# Shaping a minibinder for sucrase ferredoxin

Let's begin with an aspartate. It sits on a loop, carrying a negative charge, in a site otherwise built from helices. It belongs to our target, a sucrase ferredoxin from Actinomycetota.

Here is the target: MSSSTCSSLARAHHEPLAGTASQAIGYLLIEQPGSWGRHALTESALALDLGARLEDAGEAAGVKVLLTRRPGPHPGVELTRREVVLAHTGPTPWMEVCQLTPPELAVLDPAACAAPVPPGLGTTVTRPRWLVCTHAKRDRCCASLGRPVADTLGALHAEETWETSHLGGHRFAGTMLVLPEGLVYGNLDVATAMEVVTGHLAGQVTVDHLRGRSHLSPLAQVAEVAARRQLGVDRIDGVEVTDQPLQGPEPDGGPVQVAVAAGGRQVQVSIRARRDRRPRPMSCDTEPEIPVLLEVLDLEVVG

And here is the starting minibinder, 75 residues long: MVRETYEFEIGGQRLAMEFEFDPYDADLLRFFRRVYAAVRQKAEANGLPDVPDDDVQAVAAKIFLNVYRLAQRLR

Backbone model:
Amino acid sequence: MSSSTCSSLARAHHEPLAGTASQAIGYLLIEQPGSWGRHALTESALALDLGARLEDAGEAAGVKVLLTRRPGPHPGVELTRREVVLAHTGPTPWMEVCQLTPPELAVLDPAACAAPVPPGLGTTVTRPRWLVCTHAKRDRCCASLGRPVADTLGALHAEETWETSHLGGHRFAGTMLVLPEGLVYGNLDVATAMEVVTGHLAGQVTVDHLRGRSHLSPLAQVAEVAARRQLGVDRIDGVEVTDQPLQGPEPDGGPVQVAVAAGGRQVQVSIRARRDRRPRPMSCDTEPEIPVLLEVLDLEVVG
Amino acid sequence: MVRETYEFEIGGQRLAMEFEFDPYDADLLRFFRRVYAAVRQKAEANGLPDVPDDDVQAVAAKIFLNVYRLAQRLR
């Protein structure tokens, strides 16, 4: 019997990547080597009460709290200091890095990452971070597809490359988060991950693998990618979503309009929500469900 | 040009392939694509045409890193 994973099924259905990045205005990353369990913040070696508190505070602030580790083998290791990254992924992103002892982790407040002004807890960092999901206990697709990516980027870009706990969207495994901009990529293999890194260092996104910017709603993420493709705008800072409706389109209902500024032009993107009539698991080993896809119907340059 | 033999396991078989590379070629993406292609071709030649892409990626990444490290030592 053929083994079908959620990622292989999503690829077979040509499920679009755009609009699938989990929404977050910021990220709090805590280095935690070793196994993360299924629920990283509460099943890893991180103190249970701290992990639960950080998760709750993060959710309340729209900030994702993730665990990180260096690429490679993960023996159980006690760290005297853990690298902590605070990142804001809004329109003017920032990133700070510090080294904290385990008792010092108690000072962390994920809400600081939601603010457009850095808190000054750490040192400002301008080099990007390449965060590859390899969270095996969470989803085997993340591990099997992400491991070669993480290992290769870790060898080529050792200072910037980290493994991360689950980013969302297992079915798009080979996933990578780029900080501080909050760019989330999917369907990566080793070659395309190298292309993403090379492009980013040249100031450009790799549109064909872009799921979206994390601070944007799914609707706005779809509109950004559509505008980039139509107008050939690949610069990281070359697109801004300027207006969108308060509520997204109803499944199988009429379209909504999203306004985008790109390449010196104003664009209206018409988007509808459509039920894909073929059920499939959204994560490996979950029951099939009918996905709802955001579909671009039209893109009009407004003169 | 350097020629090395790389052993690997894929599809339940242990295979070996020769891989030739220029240690001064800086195009790492082309290196990886060549390794990936060689692994898939060797699997096909040994009766494994339908090996999942994940398995080929994993094997190719390991071989690529060995090639890369050897190239760095020779530069």

Every structure and outcome we discuss is computed, and none is measured.

That aspartate is the target's D189, and it meets Q57 on the binder's second helix. Along the same helix, D54, A61, F64, L65 and Y68 cover the target from L145 to L156. On the binder's first helix, L28 touches target L156, L29 and F32 cover the stretch from V190 to E195, and R33 forms a salt bridge with E195. We compare each design with the best so far, which we call the working design.

## L65→F

We start with L65→F, which is predicted to impair binding. The leucine lies against target D151 and T152, whereas the phenylalanine design cannot be placed reliably. A rigid ring may be too bulky against this target helix.

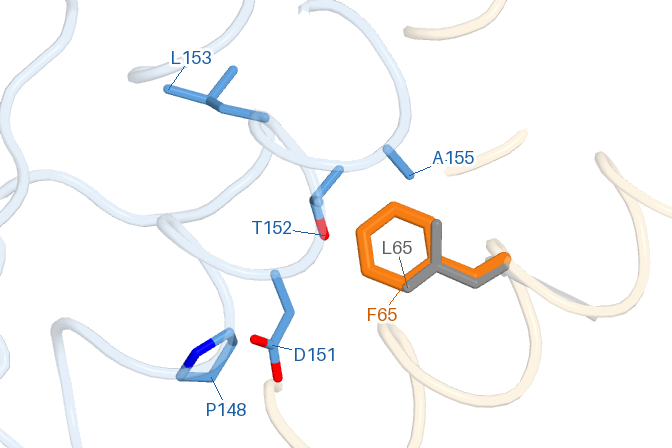
L65→F laid onto the earlier pose, with the old side chain gray, the new one orange and target residues, including D151, T152 and A155, blue. Dashes in these pictures mark polar contacts in a single prediction; some don't hold up in repeat predictions, and the text doesn't count them.

## Q57→E and A61→E

Together, Q57→E and A61→E give a predicted loss. Q57 hydrogen-bonds to target D189 and the backbone of V190, while little A61 rests on target P148. With the glutamates, the binding arrangement is uncertain. Charge repulsion or crowding could be responsible, but we cannot separate the edits.

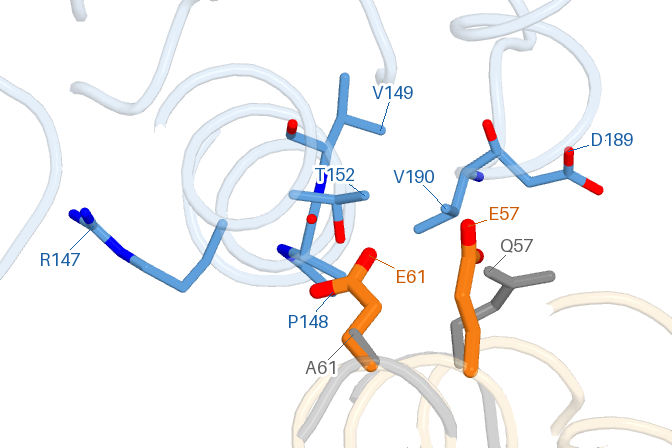
Q57→E and A61→E laid onto the earlier pose, near target P148, D189 and V190.

## Q57→I

Q57→I alone is inferior by the score, and it yields no dependable complex. Isoleucine's side chain cannot make glutamine's hydrogen bonds to target D189 and V190, which plausibly accounts for the loss.

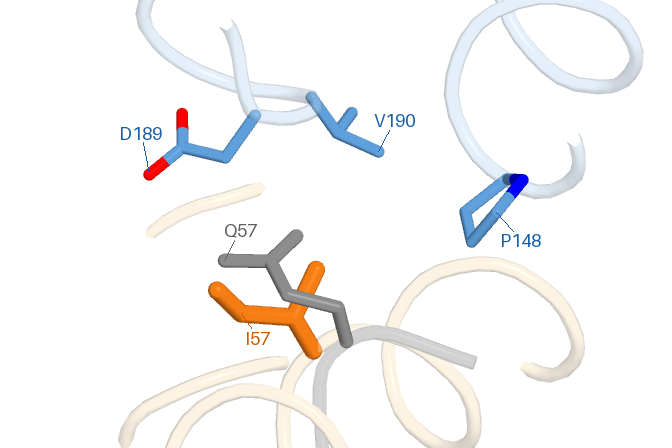
Q57→I beside target P148, D189 and V190.

## F32→I

Over on the first helix, F32→I is expected to make a weaker binder. The original ring covers target V190 and A191. We have no trustworthy placement for isoleucine, but a shorter, branched side chain may cover that nonpolar patch poorly.

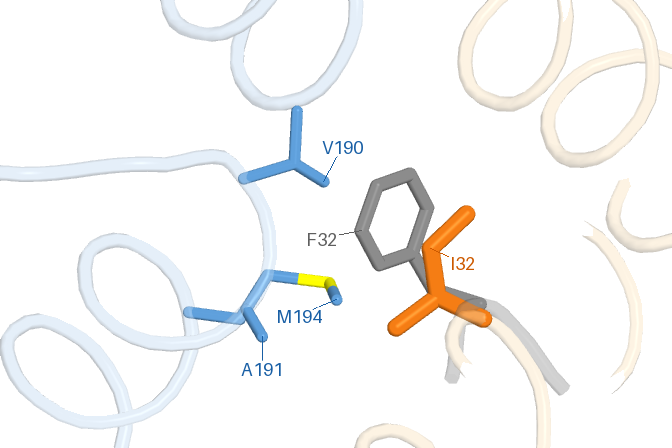
F32→I with target V190, A191 and M194.

## F32→E

At the same position, F32→E is predicted to impair binding, and its contacts are uncertain. It trades the ring over target V190 and A191 for a charge, which is usually costly to bury against nonpolar groups.

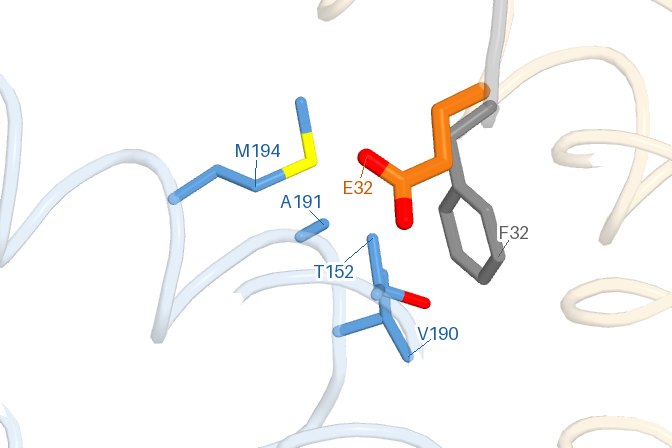
F32→E overlaid on the earlier pose, near target V190, A191 and M194.

## F64→I

Back on the second helix, F64→I brings a predicted loss. Phenylalanine leans on target T152, while the edited binder finds no convincing position. Perhaps isoleucine lacks the ring's reach and broad face.

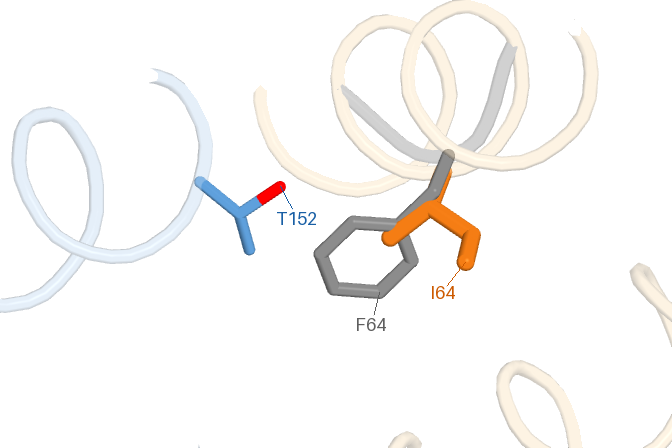
F64→I overlaid on the earlier pose, beside target T152.

## A58→M and L65→M

The design with A58→M and L65→M is inferior by the score. On the second helix, A58 only grazes target P148, and L65 meets D151 and T152. The longer methionines may fit badly, but without a reliable structure or separate edits, we cannot blame either.

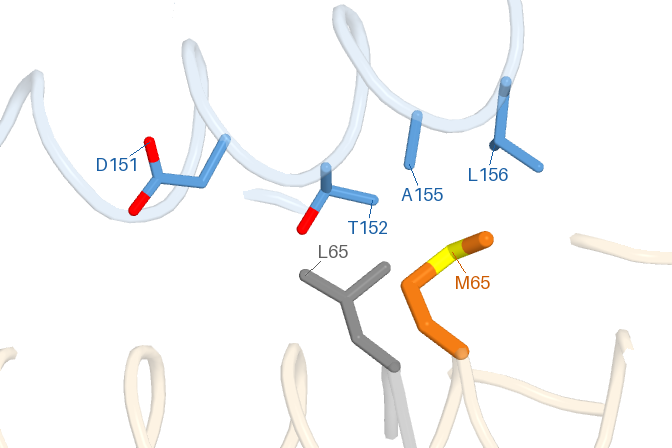
L65→M with target D151, T152, A155 and L156.

## F32→A and D54→T

Pair F32→A with D54→T, and we expect a weaker binder. Alanine removes the ring from target V190 and A191, and threonine removes a charge beside target L145. Either might matter, and the new complex is too uncertain to interpret.

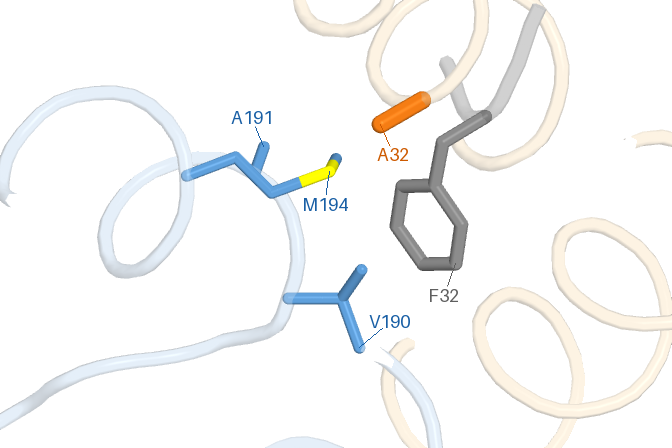
F32→A with target V190, A191 and M194.

## A26→V

A26→V is predicted to improve binding. This binder loop position has no persistent contact with the target before or after, so the contacts don't explain the gain. V26 enters the working design, which until now has been our starting sequence.

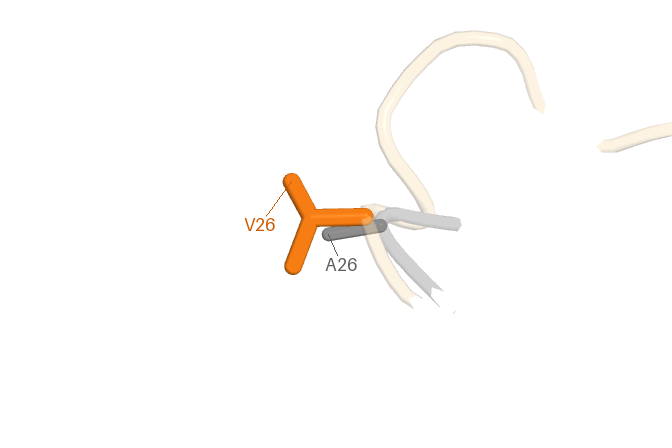
A26→V, with no target residue close enough to draw.

## F64→A and Y68→V

Combining F64→A and Y68→V gives a large predicted loss. In the working design, F64 touches target T152 and L156, and Y68 also leans on L156. Shrinking both probably strips away much of that hydrophobic cover, although the resulting binder cannot be positioned with confidence.

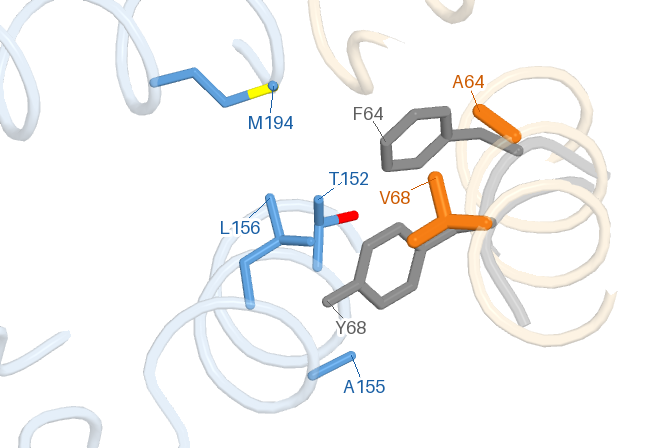
F64→A and Y68→V laid onto the earlier pose, near target T152, A155, L156 and M194.

## F32→Y and Q57→D

With F32→Y and Q57→D, the design is far superior by the score. Tyrosine keeps a ring over target V190 and A191. Aspartate keeps the hydrogen bond to V190's backbone and nestles against that residue, despite bringing a like charge close to target D189.

Elsewhere, binder D54 gains a salt bridge with target R11, and binder D53 no longer sits close to D189's negative charge. A small shift of the binder may therefore offset the new repulsion. We cannot credit either edit alone, and both join the working design.

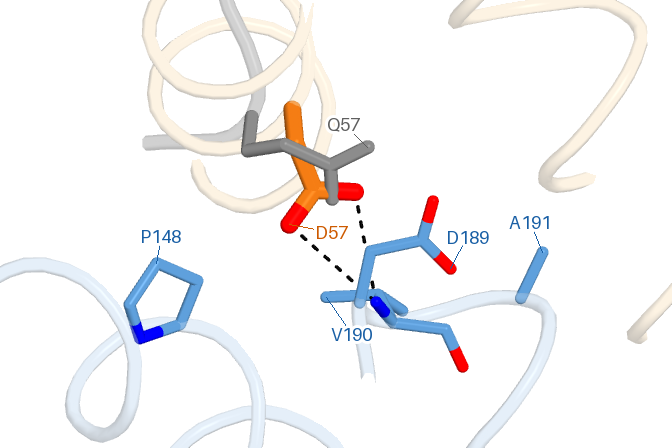
Q57→D among target P148, D189, V190 and A191.

## F64→M

F64→M is expected to make a much weaker binder. Methionine still touches target T152 but exchanges L156 for M194. Meanwhile, binder A61 moves from target P148 to V190, binder L65 loses D151, and binder D54 loses its salt bridge with R11. This suggests that the ring helps seat the whole second helix.

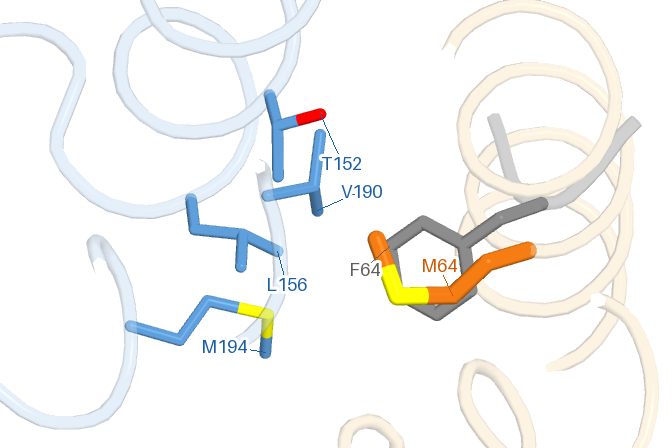
F64→M among target T152, L156, V190 and M194.

## D54→M and L65→S

D54→M with L65→S is predicted to impair binding greatly. Methionine keeps contact with target L145 and adds S144, but cannot form the salt bridge with R11. Serine gives up leucine's contacts with target D151 and T152 and merely brushes A155. Both losses could contribute.

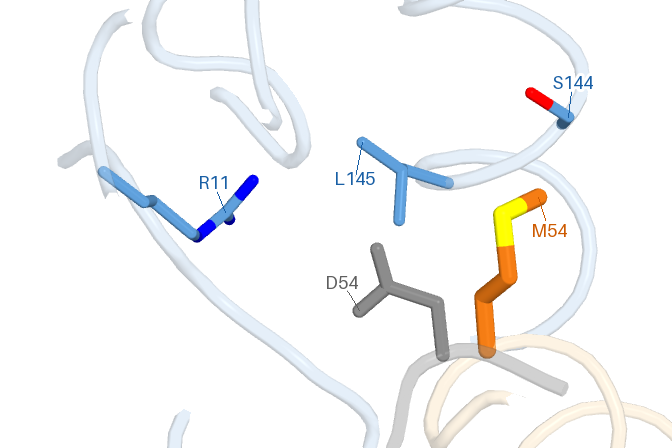
D54→M beside target R11, S144 and L145.

## L65→I

L65→I delivers a predicted gain. Isoleucine retains target D151 and T152 and also reaches A155. Since it matches leucine in size, the advantage probably comes from shape, with the branch nearer the backbone. We carry this edit forward.

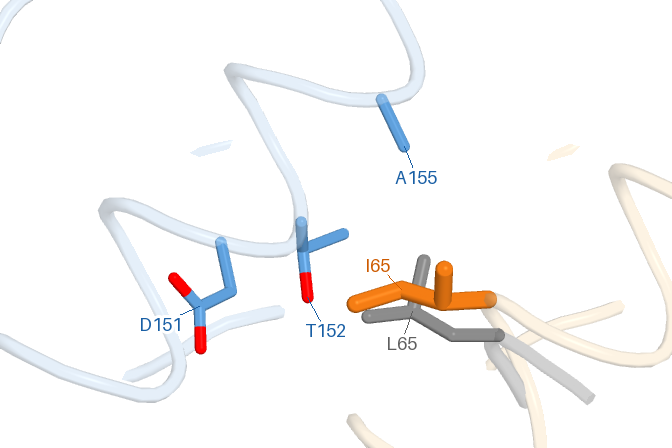
L65→I with target D151, T152 and A155.

## A26→V, F32→Y, Q57→D and L65→I together

These edits make our best design, which is far superior to the start by the score and has a confidently predicted interface.

Here is its sequence: MVRETYEFEIGGQRLAMEFEFDPYDVDLLRFYRRVYAAVRQKAEANGLPDVPDDDVDAVAAKIFINVYRLAQRLR

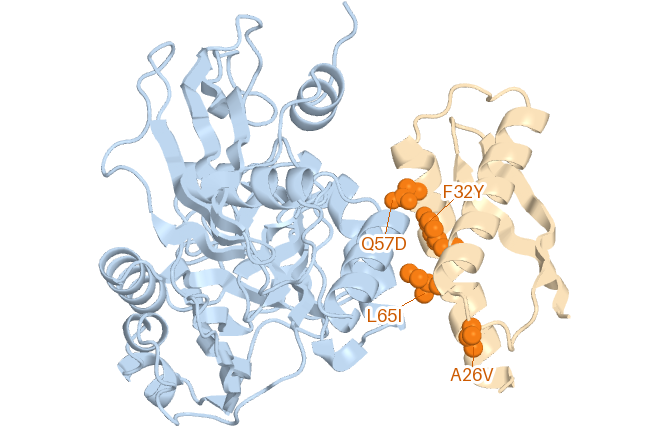
The whole final complex, with the target pale blue, the binder pale orange and side chains that differ from the start as orange spheres.

So what does this target want? On the binder's first helix, the predictions favor an aromatic ring at 32, over target V190, A191 and M194. Binder L28, L29 and the salt-bridging R33 accompany it, though we have no edits to test them. In the binder's loop, valine is favored over alanine at 26.

On the second helix, they favor D54 opposite target R11, and a hydrogen-bonding side chain at 57 by V190's backbone, with aspartate doing best in the company of Y32. Further along, they favor F64 and I65 against target T152 and its neighbors. Small A61 and aromatic Y68 remain, though our evidence for them, as for D54, comes only from paired edits.

The predictions argue against removing the rings at 32 or 64, placing isoleucine at 57, or putting phenylalanine at 65. They do, however, tolerate a like charge beside the target's D189 when the surrounding interface fits.